# Editing a nanobody against a Bdellovibrio CPXCG protein

The target was a CPXCG motif-containing cysteine-rich protein from Bdellovibrio.

Target sequence: MDYKVICPHCREKFAMTLYHEDGDDQEFIYDCEVCCHPIAIQAHWDQEHRRFSLNVGRGDGYDEMPI

Starting nanobody, numbered sequentially rather than by an antibody scheme: QVQLVESGGGLVQPGGSLRLSCAASGSTISDNANGWYRQAPGKQRELVAHINIYGTIYYADSVKGRFTISRDNAKNTVYLQMNSLKPEDTAVYYCNEAPYDPGRGIYYLTGGYSSWGQGTQVTVSS

Co-folded model of the target and the binder:
């Protein structure tokens, strides 16, 4: 399933594919393709809506992503 | 089996300096992303410094200009030089080795995939 992510450093948008088979709770770094800064992402599986809920940040805090 | 051992923490006065070391075994540090994170009581773990597989370095705004991440590949060790320390820097500092997944374009932080040190306490106080 594809998710829209906004880089917290430069505000560029990109799509990210997450797979439930990789676990209910995932945490990782994605380097922004535009500004090259690390994007910290926490993904938690929301069973009620059958999708991930993403928290995205610079790694010193996370903002809830709009779906 | 990857093991990361932090050292160099301690008690220091405001304005002082400390150098943290993260000695790695069971991996080659330059094949992974390496990071320093910190966690103060009641707060979320925060990224302090990150160096990716290409050598690109990032610092959190709160430490930029004061902290320097470096690697010594011959010693398989990652360093964090901390200068001009402030009471707000008080935390447990963790080093991390995050493997890269080229198929997904991500560096894993999840404990089953990545490696974390045990943490070293840094206390900045008069």
């Amino acid at each position: 399933m594809d998710y829209k992510v906004i880089c917290p450093h430069c505000r560029e948008k990109f799509a990210m594919t997450l797979y439930h088979e990789d676990g209910d709770d995932q945490e990782f770094i994605y380097d922004c393709e535009v500004c090259c800064h690390p994007i910290a992402i926490q993904a938690h599986w929301d069973q009620e809506h059958r999708r991930f809920s993403l928290n995205v940040g610079r790694g010193d805090g996370y903002d809830e992503m709009p779906i | 089996q990857v093991q990361l051992v932090e050292s160099g923490g301690g008690l220091v006065q405001p304005g002082g300096s400390l150098r943290l070391s993260c000695a790695a075994s069971g991996s080659t540090i330059s094949d992974n992303a390496n990071g320093w994170y910190r966690q103060a009581p009641g707060k979320q773990r925060e990224l302090v410094a990150h160096i990716n597989i290409y050598g690109t370095i990032y610092y959190a705004d709160s430490v930029k200009g004061r902290f320097t991440i470096s690697r010594d590949n011959a010693k398989n060790t990652v360093y964090l030089q901390m200068n001009s320390l402030k009471p707000e820097d008080t935390a447990v500092y963790y080093c991390n080795e995050a493997p890269y997944d080229p198929g997904r374009g991500i560096y894993y932080l999840t404990g089953g995939y990545s490696s974390w040190g045990q943490g070293t306490q840094v206390t900045v106080s008069s």

All structures and outcomes described here were computed, and none was measured in an experiment.

## Round 1: Leu109→Phe

Leu109→Phe in CDR3 sharply decreased predicted affinity relative to the starting design, which served as the reference. Leu109 had rested against target Glu27, Phe28 and Ile29, with a main-chain hydrogen bond to Glu27. With phenylalanine, the nanobody could not be placed reliably. The larger, rigid ring may not have fitted where the two backbones met.

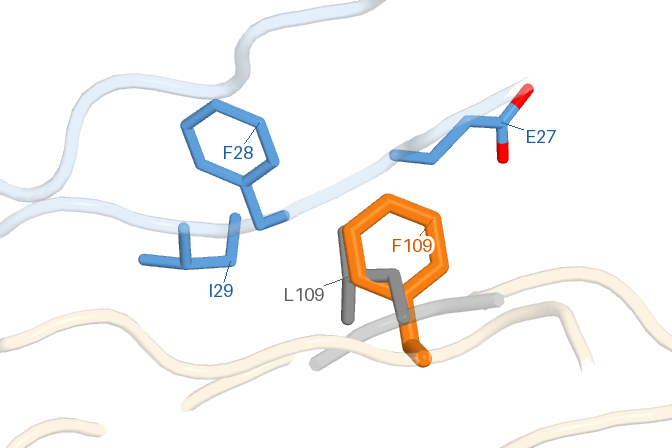
Leu109→Phe, with the old side chain in gray, the new one in orange, and target Glu27, Phe28 and Ile29 in blue. Here and below, any dashes link polar atoms that lie close in one sampled model; only those that persist from model to model count as bonds in the text.

## Round 2: Thr28→Ile/Pro99→Arg

Predicted affinity decreased with Thr28→Ile/Pro99→Arg. Neither binder position, in CDR1 and CDR3 respectively, touched the target consistently before or after. Elsewhere, binder Arg104 gained a hydrogen bond to the backbone of target Thr17, and binder Thr110 settled against target Glu27. These contacts did not explain the decrease.

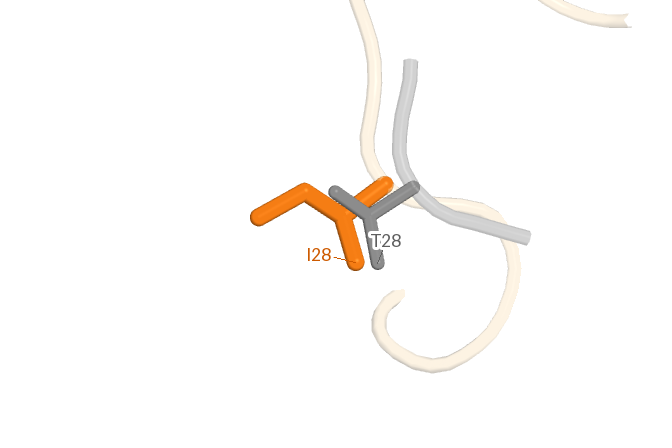
Thr28→Ile, with no target residue near enough to be drawn.

## Round 3: Ile106→Met/Tyr107→Ile

The CDR3 pair Ile106→Met/Tyr107→Ile brought a large decrease in predicted affinity. Ile106 had lain against target Phe28 and Tyr30, while Tyr107 covered target Ile29 and shared a backbone hydrogen bond with it. The variant had no dependable binding pose. Both replacements were hydrophobic, suggesting that this target strand also required a particular shape, though either edit could have been responsible.

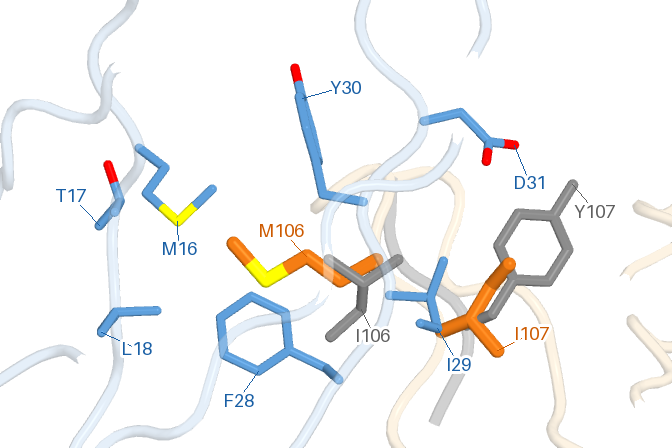
Ile106→Met/Tyr107→Ile beside target Met16 to Leu18 and Phe28 to Asp31.

## Round 4: Tyr108→Glu

Tyr108→Glu decreased predicted affinity. Both side chains only grazed target Glu27 and Phe28, and binder His50 and Thr110 gained packing, so no lost contact accounted for the result. An added negative charge near target Glu27, on an already acidic protein, may have been unfavorable.

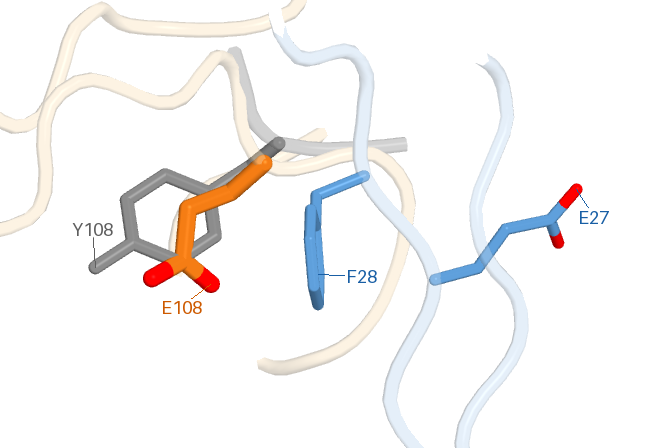
Tyr108→Glu near target Glu27 and Phe28.

## Round 5: Thr110→Asn

With Thr110→Asn, predicted affinity increased, and the variant became the reference. Thr110 had hydrogen-bonded to the backbone of target Glu27. Asparagine kept that bonding, reached the backbone of target Asp25 too, and packed against Gln26 and Glu27. Its longer amide side chain probably suited the exposed strand edge, outweighing the lost contact between binder Leu47 and target Pro38.

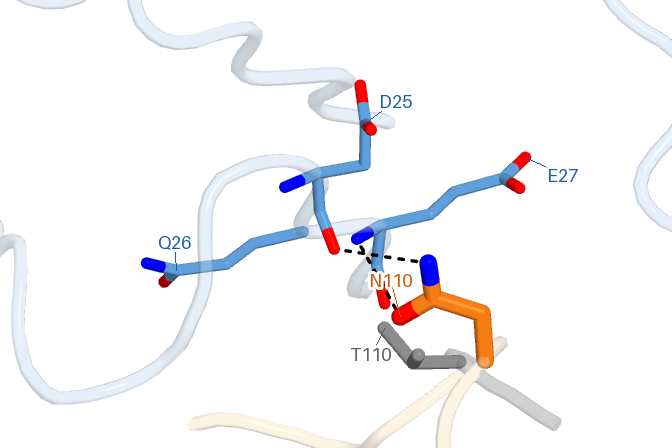
Thr110→Asn alongside target Asp25, Gln26 and Glu27.

## Round 6: Tyr108→Pro/Gly111→Arg

Tyr108→Pro/Gly111→Arg increased predicted affinity, and both edits joined Asn110 in the reference. Position 108 still only brushed target Glu27 and Phe28, and position 111 had no lasting contact in either form.

Around them, binder Leu47 moved its packing from target Gly59 to Pro38, binder Arg104 gained packing on target Asp22, and Asn110 lost its main-chain bond to target Glu27. Proline may have stiffened the loop, or arginine may have complemented the target's negative charge, but neither was tested alone.

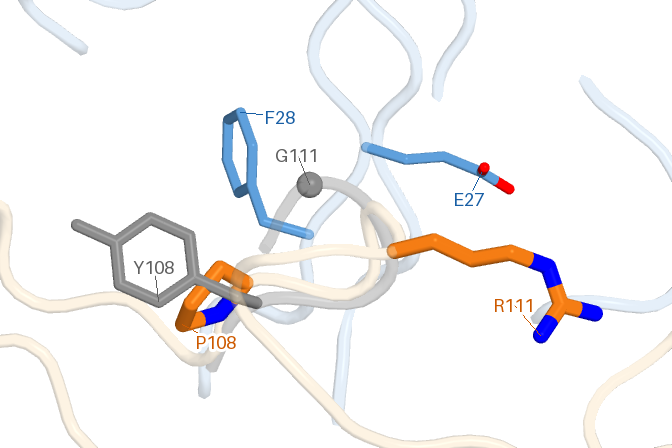
Tyr108→Pro/Gly111→Arg with target Glu27 and Phe28.

## Round 7: Tyr58→Leu

Predicted affinity decreased steeply after Tyr58→Leu in CDR2. The tyrosine had spanned target His9, His37 and Pro38, whereas leucine reached only Pro38. New contacts from binder His50, Asn52 and Tyr107 did not compensate, and Leu47 and Asn110 lost packing. A broad aromatic face appeared to suit these target rings better than a smaller, branched side chain.

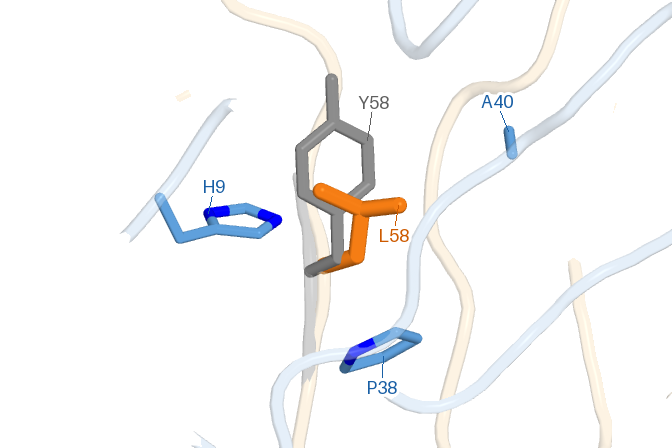
Tyr58→Leu with target His9, Pro38 and Ala40, the old binder overlaid on the new pose.

## Round 8: Ala98→Gly/Ile106→Ser

Ala98→Gly/Ile106→Ser greatly decreased predicted affinity. Position 98 made no persistent contact either way. Ser106 still touched target Phe28 but lost Tyr30, while binder Arg104 exchanged a hydrogen bond to target Gln26 for contacts with Tyr19 and Glu21. A small polar residue probably covered the aromatic patch poorly, although glycine could also have loosened CDR3.

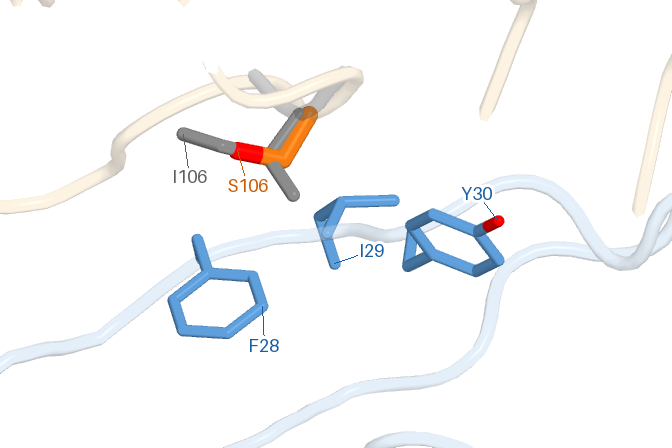
Ile106→Ser beside target Phe28, Ile29 and Tyr30.

## Round 9: Asn52→Arg/Tyr58→Phe

The CDR2 edits Asn52→Arg/Tyr58→Phe decreased predicted affinity. Arg52 replaced a hydrogen bond to target Asp31 with a salt bridge, bonded to the backbone of Cys36 and leaned on Pro38. Phe58 kept the tyrosine's packing partners, but binder Leu47 lost its backbone bond to target Gly59. Accommodating arginine or removing the tyrosine hydroxyl may have cost more than the added contacts returned.

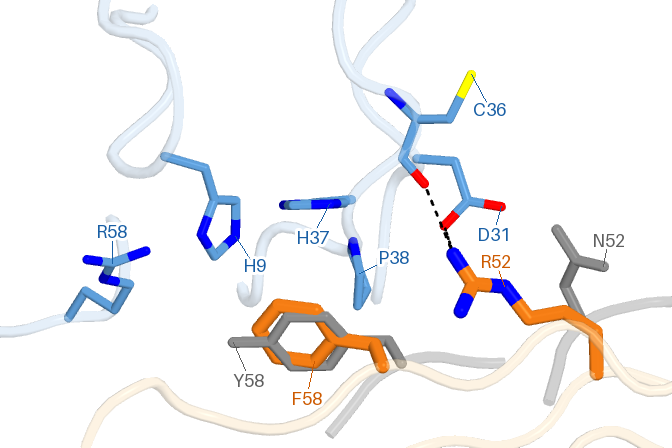
Asn52→Arg/Tyr58→Phe among target His9, Asp31, Cys36, His37, Pro38 and Arg58.

## Round 10: Asn52→Lys/Ile106→Leu

A large decrease in predicted affinity followed Asn52→Lys/Ile106→Leu. Lysine also formed a salt bridge with target Asp31, and the bond from binder Leu47 to target Gly59 again disappeared. Leu106 kept target Phe28 but lost Tyr30. Long cations may have fitted position 52 poorly, though the altered branching at 106 was also a plausible cause.

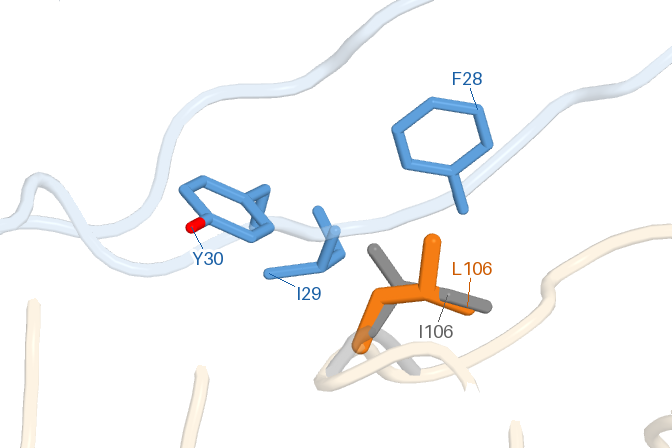
Ile106→Leu next to target Phe28, Ile29 and Tyr30.

## Round 11: Ile106→Trp/Asn110→Gln

Ile106→Trp/Asn110→Gln decreased predicted affinity. Tryptophan retained target Phe28 and Tyr30 and extended to Met16 and Leu18. Gln110 bonded to the backbone of target Glu27 but gave up the Asp25 bond and asparagine's packing, and binder Arg104 lost contacts too. Glutamine's extra carbon may have misplaced the amide, leaving the value of tryptophan itself unresolved.

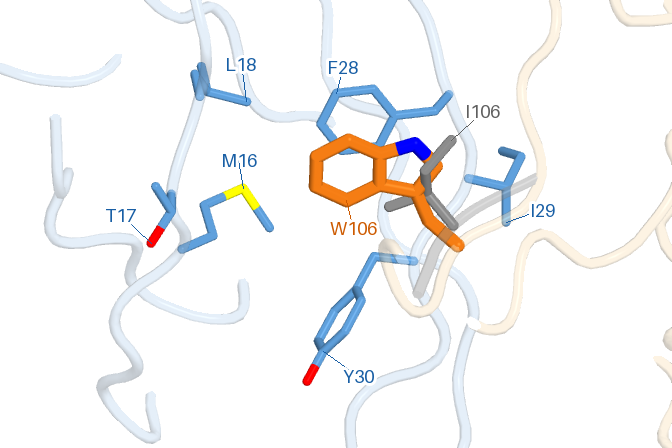
Ile106→Trp with target Met16 to Leu18 and Phe28 to Tyr30.

## Round 12: Tyr58→Ile/Asn110→Ser

With Tyr58→Ile/Asn110→Ser, predicted affinity decreased sharply. Ile58 touched target His37 and Pro38 but no longer His9. Ser110 held only a hydrogen bond to the backbone of target Glu27, losing Asp25 and the packing along the strand. Both smaller side chains covered less of the target, and both may have contributed.

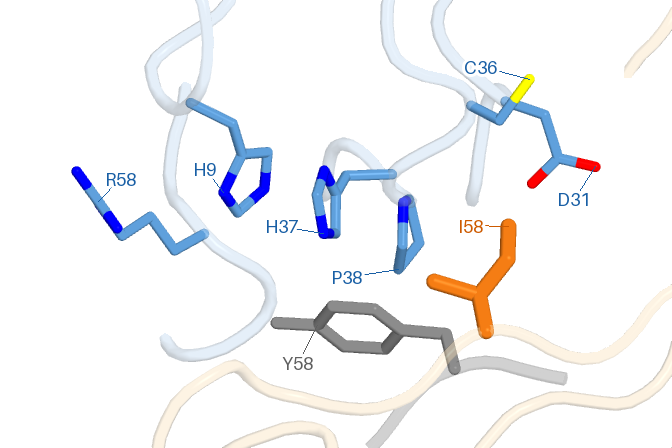
Tyr58→Ile among target His9, Asp31, Cys36, His37, Pro38 and Arg58.

## Round 13: Tyr107→Arg/Asn110→Asp

Tyr107→Arg/Asn110→Asp produced a steep decrease in predicted affinity, and no trustworthy complex emerged. Arginine put a charge where tyrosine had covered hydrophobic target Ile29. Aspartate removed an amide able to donate hydrogen bonds and brought a negative charge toward target Asp25 and Glu27. Either change could have disrupted pairing with the strand.

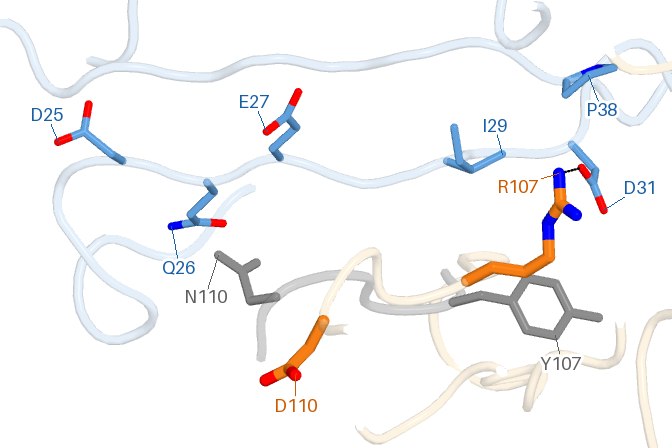
Tyr107→Arg/Asn110→Asp with target Asp25 to Glu27, Ile29, Asp31 and Pro38.

## Round 14: Thr56→Tyr/Gly105→Lys

Predicted affinity increased with Thr56→Tyr/Gly105→Lys, and both edits entered the reference. In CDR2, Thr56 had scarcely reached target Cys36, whereas tyrosine lay against Cys36 and His37. Position 105 only skimmed target Tyr30 before and after.

The pose also shifted. Binder Arg104 gained packing on target Tyr19 and a salt bridge with Glu21, giving up its Asp22 packing and Gln26 bond, and binder Leu47 lost its bond to target Gly59. The new aromatic contact was a plausible source of the gain, but lysine's charge or the shift could also have helped.

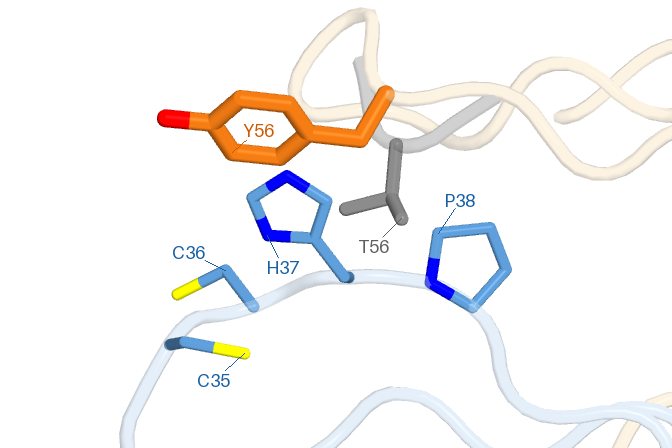
Thr56→Tyr with target Cys35, Cys36, His37 and Pro38, the old binder overlaid on the new pose.

## Round 15: Arg104→Tyr/Tyr107→His

Arg104→Tyr/Tyr107→His greatly decreased predicted affinity and left the nanobody's placement uncertain. Neutral tyrosine could not reproduce the salt bridges from Arg104 to target Glu21 and Asp22, and histidine offered a smaller, more polar ring to target Ile29. Either loss might have unsettled CDR3.

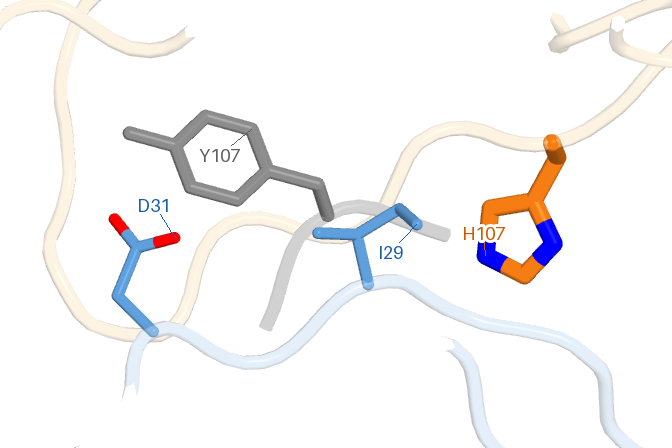
Tyr107→His with target Ile29 and Asp31, the variant overlaid on the earlier design's pose.

## Round 16: Ile57→Val

Ile57→Val left predicted affinity essentially unchanged and was not carried forward. Isoleucine had only brushed target Pro38. In a shifted pose, valine lightly touched Pro38, Gly59 to Gly61 and Asp63, while binder Tyr58 gained contact with target Gly59. Trimming a methyl group at this peripheral position apparently mattered little.

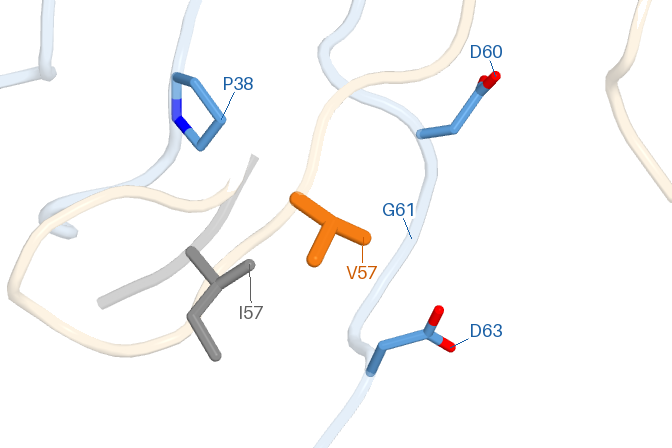
Ile57→Val near target Pro38, Asp60, Gly61 and Asp63.

## Round 17: Ile57→Leu/Pro108→His

Predicted affinity decreased sharply with Ile57→Leu/Pro108→His. Leu57 had no consistent target contact, and His108 grazed target Glu27 and Phe28 as proline had. Binder framework residues Glu46 and Leu47 even gained contacts, so the interface offered no clear explanation. Losing proline's restraint on CDR3 was one possibility.

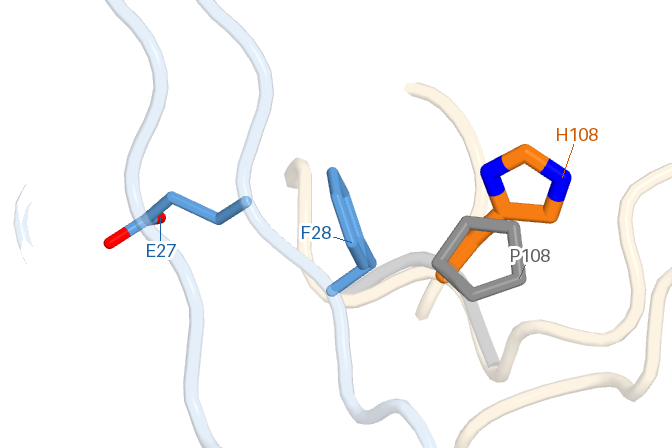
Pro108→His beside target Glu27 and Phe28.

## Round 18: Tyr56→Val/Arg104→Tyr

Tyr56→Val/Arg104→Tyr led to a large decrease in predicted affinity. Valine lost target His37 and hardly reached Cys36. Tyr104 stayed against target Tyr19, but a hydrogen bond to Asp22 replaced the salt bridges with Glu21 and Asp22. Binder Glu46 also came close to the like-charged target Asp60. Reduced packing and poorer charge pairing may both have mattered.

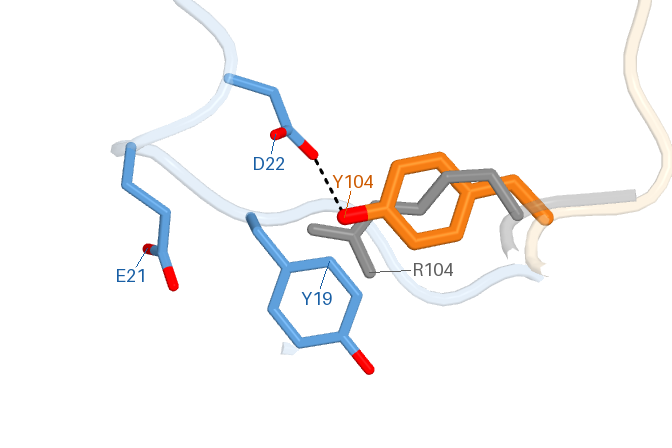
Arg104→Tyr with target Tyr19, Glu21 and Asp22.

## Round 19: Tyr58→Arg/Tyr107→Arg

After Tyr58→Arg/Tyr107→Arg, predicted affinity decreased steeply, with no reliable bound arrangement. In the reference, Tyr58 had lain on target Ile29, Pro38 and Ala40, and Tyr107 had also covered Ile29. Flexible, charged side chains probably matched this nonpolar patch poorly, despite the target's overall acidity.

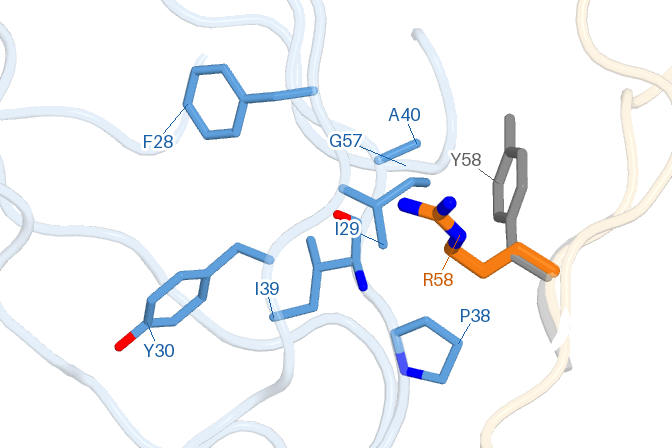
Tyr58→Arg with target Phe28 to Tyr30, Pro38 to Ala40 and Gly57, the variant overlaid on the earlier design's pose.

## The best design and what the predictions favored

The reference from round 14 was the best design, carrying Thr56→Tyr/Gly105→Lys/Tyr108→Pro/Thr110→Asn/Gly111→Arg. Its predicted affinity was far higher than that of the starting nanobody, and its interface was modelled with confidence.

Final sequence: QVQLVESGGGLVQPGGSLRLSCAASGSTISDNANGWYRQAPGKQRELVAHINIYGYIYYADSVKGRFTISRDNAKNTVYLQMNSLKPEDTAVYYCNEAPYDPGRKIYPLNRGYSSWGQGTQVTVSS

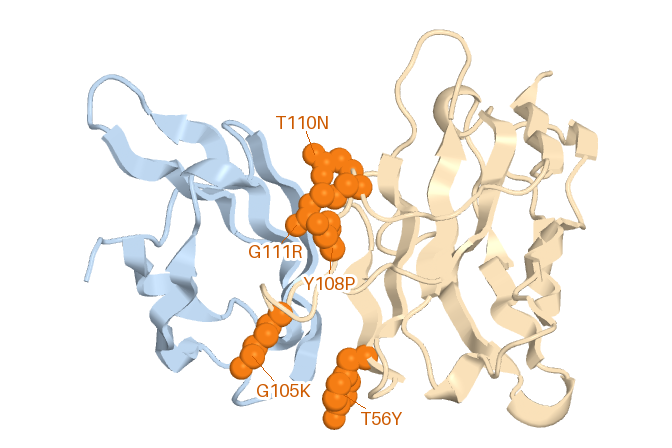
The whole final complex, with the target in pale blue, the binder in pale orange and side chains that differ from the start as orange spheres.

The predictions favored a CDR3 that paired its backbone with the target strand at Glu27 and Ile29 and covered the adjoining nonpolar surface with binder Ile106, Tyr107 and Leu109. Binder Arg104 supplied a positive charge for target Glu21 and Asp22. Asparagine was preferred at binder position 110, the only gain traced to a single edit, although it was not among the final model's main contacts. Pro108, Arg111 and Lys105 came in with favorable pairs but made little direct contact.

In CDR2, the predictions favored aromatic residues at position 56, against target Cys36 and His37, and at 58, against target Ile29, Pro38 and Ala40. Compact, neutral Asn52 remained the partner for target Asp31, with binder Leu47, His50 and Tyr54 adding packing nearby.

Single edits argued against phenylalanine at binder position 109, leucine at 58 and glutamate at 108. Paired edits suggested, less directly, avoiding long cations at 52 and replacements for Arg104, Ile106 or Tyr107. Positive charge appeared best placed by the target's acidic helix and kept off the nonpolar patch around Ile29.